Residue replacements in a nanobody designed against a bacterial antibiotic biosynthesis monooxygenase

Target, antibiotic biosynthesis monooxygenase: MIKVGLAVRLEVKPGKEDEIEKLLTSGLTLVNEEAGTVDWFAIRIGPTTFGIFDTFPNDAARQAHLSGRLAGALMAKAGELLSSPPKIEMVDIIAAKMH

Starting nanobody, numbered sequentially along the chain: DVQLVESGGGLVQPGGSLRLSCAASGFTFSSNTMGWFRQAPGKEREFIGAIYANVVLTYYADSEQGRFTISRDNSKNTLYLQMNSLRPEDTAVYYCAKSKSDWYGIDKPEEYDYWGQGTLVTVSS

Predicted starting complex, target first:
Amino acid sequence: MIKVGLAVRLEVKPGKEDEIEKLLTSGLTLVNEEAGTVDWFAIRIGPTTFGIFDTFPNDAARQAHLSGRLAGALMAKAGELLSSPPKIEMVDIIAAKMH
Amino acid sequence: DVQLVESGGGLVQPGGSLRLSCAASGFTFSSNTMGWFRQAPGKEREFIGAIYANVVLTYYADSEQGRFTISRDNSKNTLYLQMNSLRPEDTAVYYCAKSKSDWYGIDKPEEYDYWGQGTLVTVSS
């Protein structure tokens, strides 16, 4: 049962779009190793705007993801690739349709 | 009462290093995003970097080019800024600040509700 999530918005420097997309795409391998990360979506919202939405059963699983290898890799490159800090929102899941 | 007290500023020669400390009280330190800013004479306050609440995630403005490192010691309620390879253009008053938001807007001064008094760093030969 998912209870909490993260809504992340990434504003990318012009010219770095392919790099961030590759980072997010390769990050799927790391996320798949995270037992506590139930859903994980890397999305493109606009020409230089990307995002991540993910879901967890509880805050402990969410914190483990934030301390995980994908989060670390993203933050290590954030100053180089992003025009501003990641916008991260910790959210409660109010309703979900799962298949 | 939230209080932030910076220390460790002073005169240093170009190429030198300096470690700033920010002693925090009056709030749950580990649960708050903390930022470092600086203000040179006649300039607006410039974001250096921040450490996010509840985790050890750090974000740095690209302008310092990897010369500065932010850390926190939750057991001492202290935020640190390690500055290396200092240049005359690093001369400024350095401020630590506590964010209103734990997770977004961390590079914006208006998203910080408490500020220290600042500590002066002068880089000159």

All structures, and all gains and losses in binding, are computational estimates rather than measurements.

Candidate 1 carries N54R, L57F and K100P, and its modelled binding moves downward relative to the starting design, which serves as the parent. In the binder's CDR2, N54 grazes target Q63 and L57 rests against target M75, while K100 in CDR3 has no steady partner. The candidate cannot be placed reliably, so crowding by the larger side chains and distortion by proline are only possibilities. The replacements are dropped.

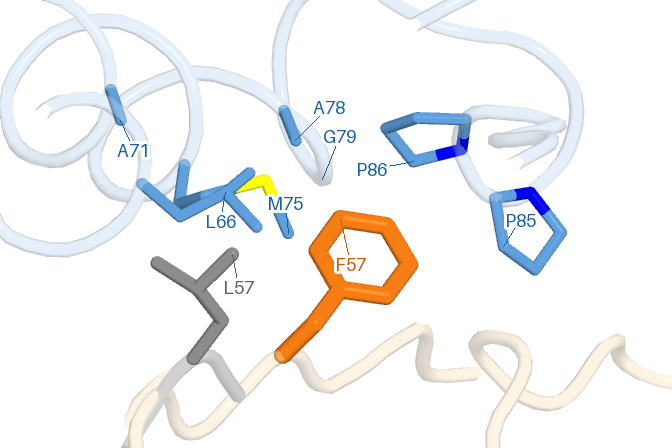
L57F overlaid on the parent's pose near target L66 and M75, with the old side chain gray, the new one orange and target residues blue. In every panel, a dashed line is a polar contact in that particular model; a bond that most other predictions lack is treated as absent in the text.

For candidate 2, with Y52M, W103Y and D107F, the model returns impaired binding. In the parent, Y52 hydrogen-bonds to the backbone of target P86, W103 pairs backbones with target I88 and lies against M90, and D107 touches target P85. Methionine cannot supply the tyrosine hydroxyl, which may matter, but the new pose is too uncertain to tell. The parent stays.

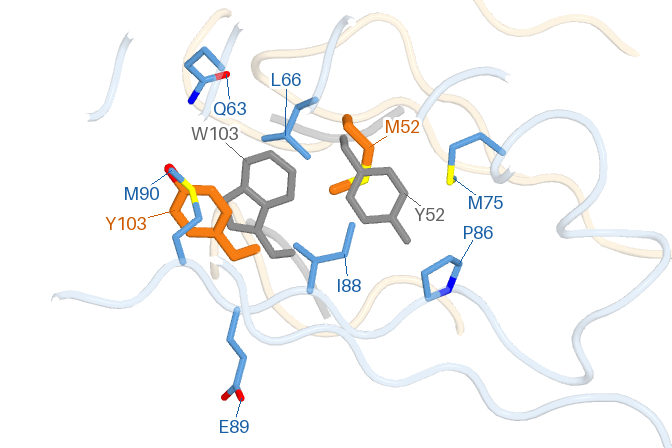
W103Y and Y52M overlaid on the parent's pose, with target M75, P86, I88 and M90.

Candidate 3, with L57V, W103M and D107L, is predicted to be worse. It shrinks the side chains that meet target M75, I88 and M90 and removes a charge beside target P85. Reduced nonpolar contact is a plausible cause, although no dependable pose emerges. It is discarded.

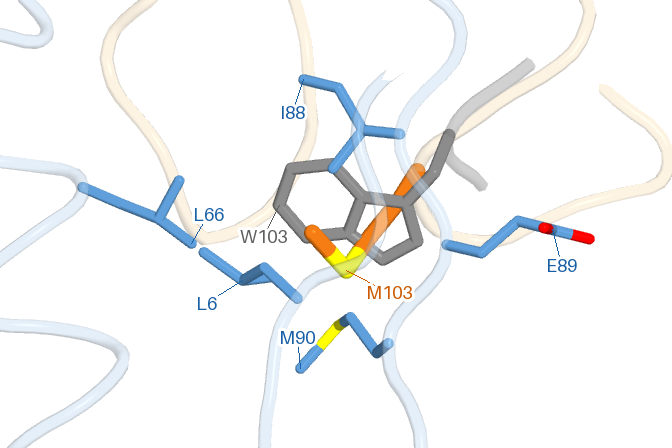
W103M overlaid on the parent's pose, with target I88, E89 and M90.

Per the model, binding after Y52F, T58V and Y59L in candidate 4 declines. Each replacement removes a CDR2 hydroxyl. Binder T58 only brushes target M75, but Y59 spreads across target M75, A78, S84, P85 and P86, a patch that leucine may cover less well. The new contacts are unresolved, and the parent is kept.

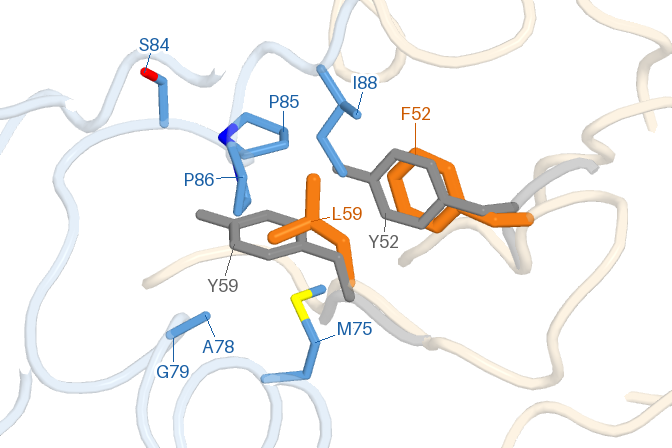
Y59L and Y52F overlaid on the parent's pose, with target M75, A78, P85 and P86.

The model's output for candidate 5, with V55T, Y59F and D102T, is improved binding. Binder F59 covers much the same patch as tyrosine, exchanging target S84 for G79. Binder T55 keeps the contact with target L66, and T102 just reaches target I88. Elsewhere, N54 gains a backbone hydrogen bond to target Q63 and contact with M90, V56 meets target S67, and L57 leaves target M75. Phenylalanine may suit the largely nonpolar patch, but its contribution is not isolated. This candidate becomes the parent.

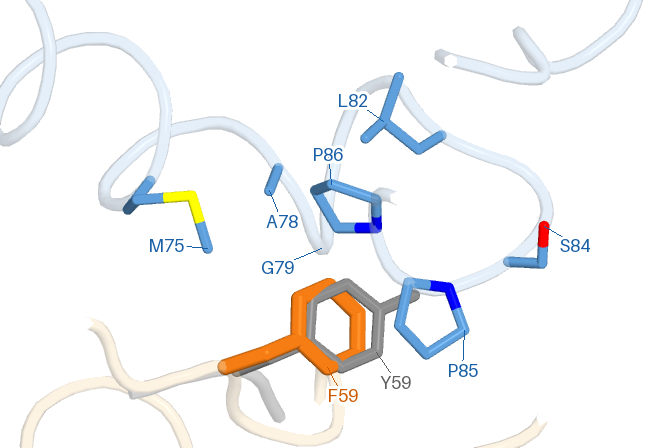
Y59F beside target M75, A78, G79, P85 and P86.

For candidate 6, with Y52N, L57H and T58R, the computed call is far worse. Polar groups replace the ring that lies against target P86 and I88 and the leucine now touching target L66, and arginine arrives near target M75. These nonpolar surfaces probably suit them poorly, though no reliable pose confirms this. Nothing is carried forward.

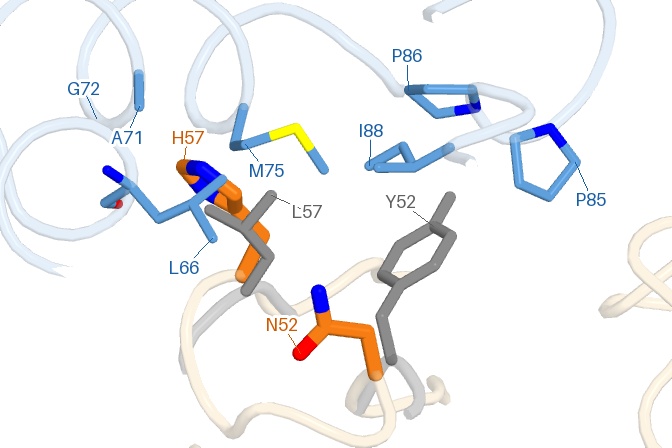
L57H and Y52N overlaid on the parent's pose, with target L66, M75, P86 and I88.

After Y52W, V56E and T102L in candidate 7, modelled binding falls sharply. Tryptophan is bulkier than binder Y52 and lacks its hydroxyl, glutamate puts a charge where V56 meets target S67, and leucine adds bulk near target I88. With the placement uncertain, these effects cannot be separated. The parent stands.

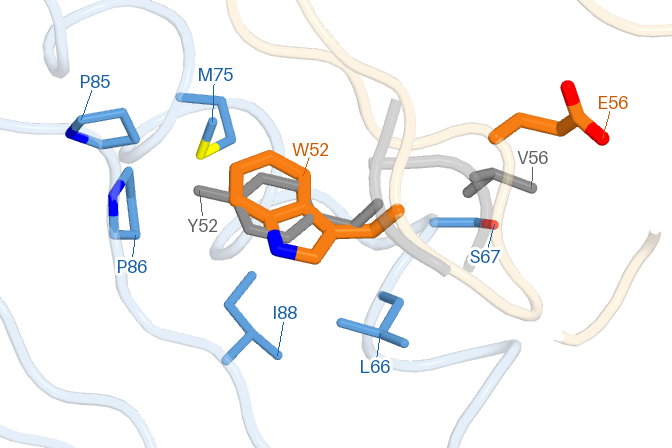
Y52W and V56E with target S67, M75, P86 and I88.

For candidate 8, with N54G, Y104V and G105D, the model reports stronger binding. Binder Y104 had rested on target K87; valine hardly reaches it, but D105 forms a salt bridge to that lysine where glycine had no steady contact. Binder G54 keeps the backbone hydrogen bond to target Q63 while giving up M90. Binder T102 gains a hydrogen bond to target E89, and W103 reaches target A7 and V8. These gains may outweigh the lost salt bridge from framework D62 to target K13 and the lost packing against target S67 and G79. All three replacements enter the parent.

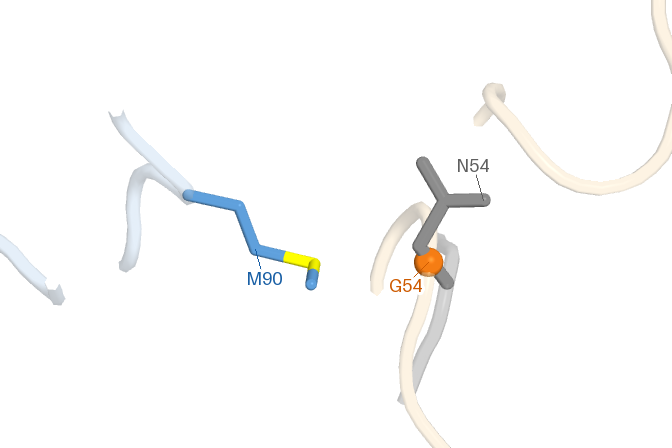
N54G beside target M90.

Candidate 9, with G54F and F59M, is predicted to be much worse. Binder F54 keeps the backbone bond to target Q63 and regains M90, while M59 holds target M75, A78 and P85 but loses P86. A flexible chain may substitute poorly for the ring at 59, or position 54 may resist bulk. Both replacements are dropped.

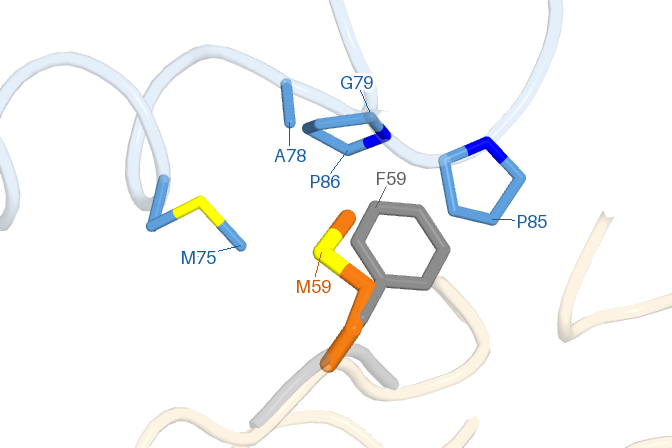
F59M with target M75, A78, P85 and P86.

With Y52F and T102P in candidate 10, computed binding moves steeply downward. The parent's Y52 and T102 hydrogen-bond to target P86 and E89, respectively, and neither new side chain can form such a bond. Proline may also distort CDR3. No trustworthy pose is available to check either inference, and the parent is retained.

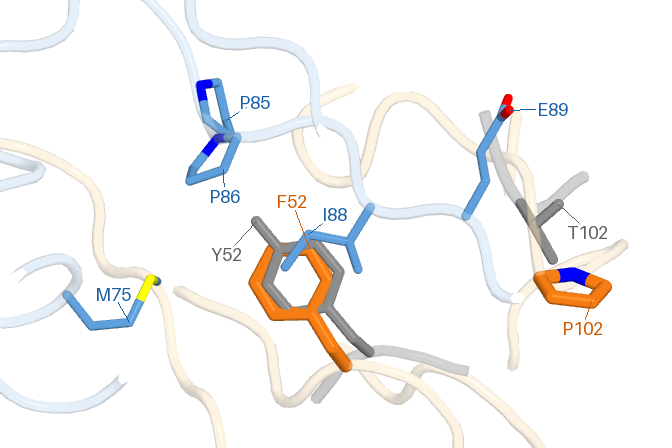
Y52F and T102P with target P86, I88 and E89.

The model's result for candidate 11, with F59M and I106M, is greatly impaired binding. Binder M59 touches the same target residues as phenylalanine, M106 still meets target P85, and Y52 even gains target M75. The contacts do not explain the loss, although the shared outcome with candidate 9 casts suspicion on F59M. The candidate is set aside.

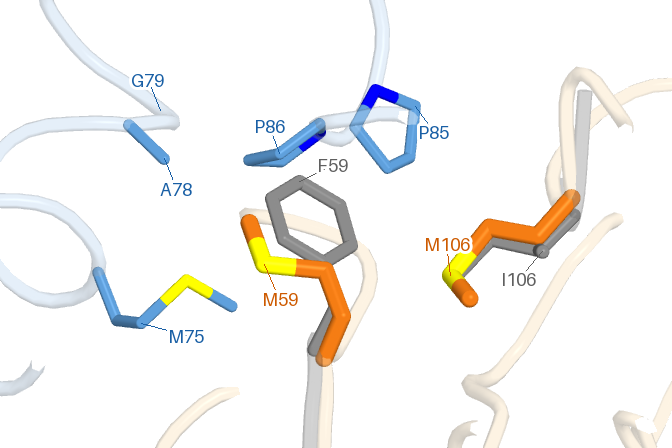
F59M and I106M with target M75, A78, P85 and P86.

For candidate 12, with V56S and S101G, the computed call is better. Binder residue 56 shifts its glancing contact from target S67 to Q63, and residue 101 has no steady partner before or after. Binder L57 moves from target L66 to M75, while T102 adds packing against target E89. The benefit may be indirect, with smaller residues letting the loops settle. This is the new parent.

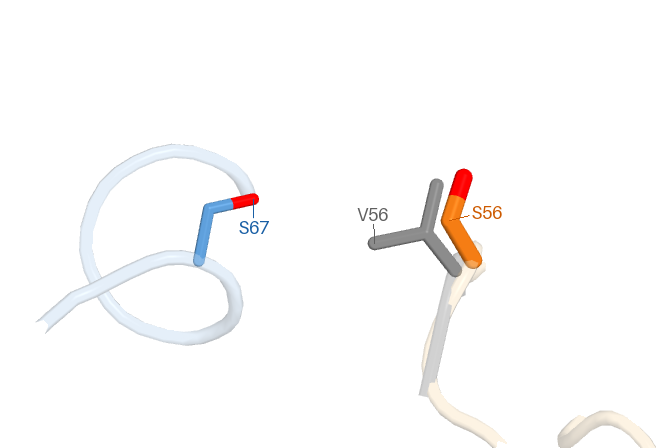
V56S beside target S67.

Per the model, binding after T33S and V104Q in candidate 13 drops substantially. Binder residue 33, in CDR1, makes no steady contact in either form, and Q104 skims target K87 as valine did. Binder W103 loses its packing against target I88, but the replaced residues' own contacts offer no explanation. The parent is unchanged.

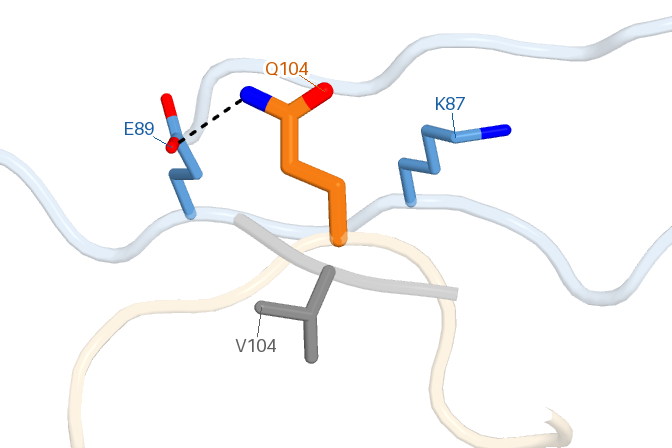
V104Q with target K87 and E89.

For candidate 14, with F59Y, T102N and V104E, the model gives much weaker binding. Binder Y59 keeps the ring's contacts and E104 lies against target K87, but N102 loses both the hydrogen bond and the packing with target E89. Binder W103 also withdraws from target A7, V8 and R9. A loosened CDR3 may be responsible, and the return of the salt bridge from binder D62 to target K13 does not compensate. The candidate is discarded.

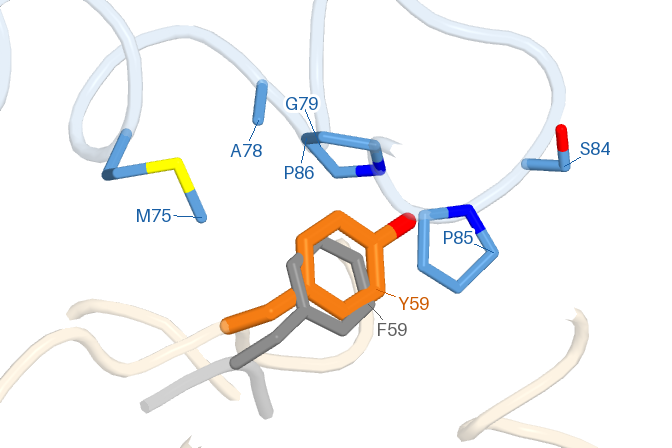
F59Y with target M75, A78, S84, P85 and P86.

Candidate 15, with T55V, F59L and D105F, is predicted to be far worse. It removes a hydroxyl beside target L66 and M90, the ring at 59, and the charge that pairs with target K87. Valine at 55 was compatible with the starting pose, so the other two replacements seem likelier causes, though the new pose is unresolved. The parent stays.

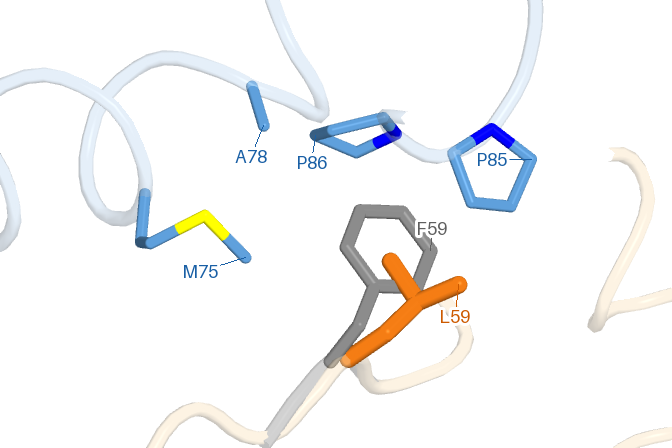
F59L overlaid on the parent's pose, with target M75, A78, P85 and P86.

After F29L, V104Q and E111G in candidate 16, modelled binding moves upward. Binder residues 29 in CDR1 and 111 in CDR3 lack steady target contacts before and after, and Q104 only grazes target K87. Binder W103 gains a backbone hydrogen bond to target E89 but leaves V8 and R9, while T102 loses its hydrogen bond to target E89. This exchange does not clearly explain the gain. Because V104Q also appears in candidate 13, the accompanying replacements probably account for the opposite outcomes. All three are kept.

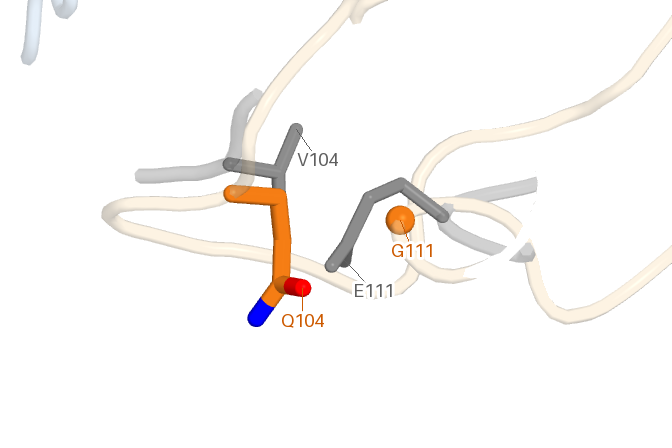
V104Q and E111G, with no target residue near enough to be drawn.

Candidate 16 is the best design overall, with a confidently modelled interface and far better predicted binding than the start. It carries F29L, N54G, V55T, V56S, Y59F, S101G, D102T, Y104Q, G105D and E111G.

Final sequence: DVQLVESGGGLVQPGGSLRLSCAASGFTLSSNTMGWFRQAPGKEREFIGAIYAGTSLTFYADSEQGRFTISRDNSKNTLYLQMNSLRPEDTAVYYCAKSKGTWQDIDKPEGYDYWGQGTLVTVSS

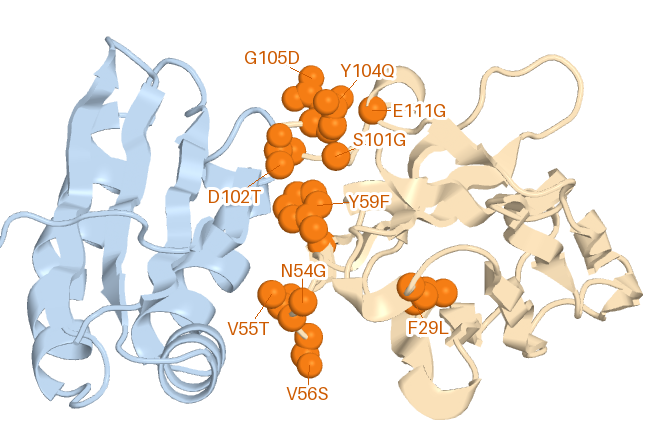
The final complex, with the target pale blue, the binder pale orange and side chains that differ from the start as orange spheres.

Against this target, the predictions favor three aromatic binder residues: Y52 bonding to the backbone of target P86 and touching I88, F59 covering target M75, A78, P85 and P86, and W103 lying against target A7, K87 and E89. Around them, they favor an acidic residue at 105 for target K87, threonine at 102 beside target E89, and small residues at 54 to 56 near target Q63, L66 and M90, with binder I106 and D107 resting on target P85. They disfavor replacing Y52 or W103, putting leucine or methionine at 59, and placing proline at 100 or 102. Since every candidate combines replacements, these preferences for individual positions remain inferences.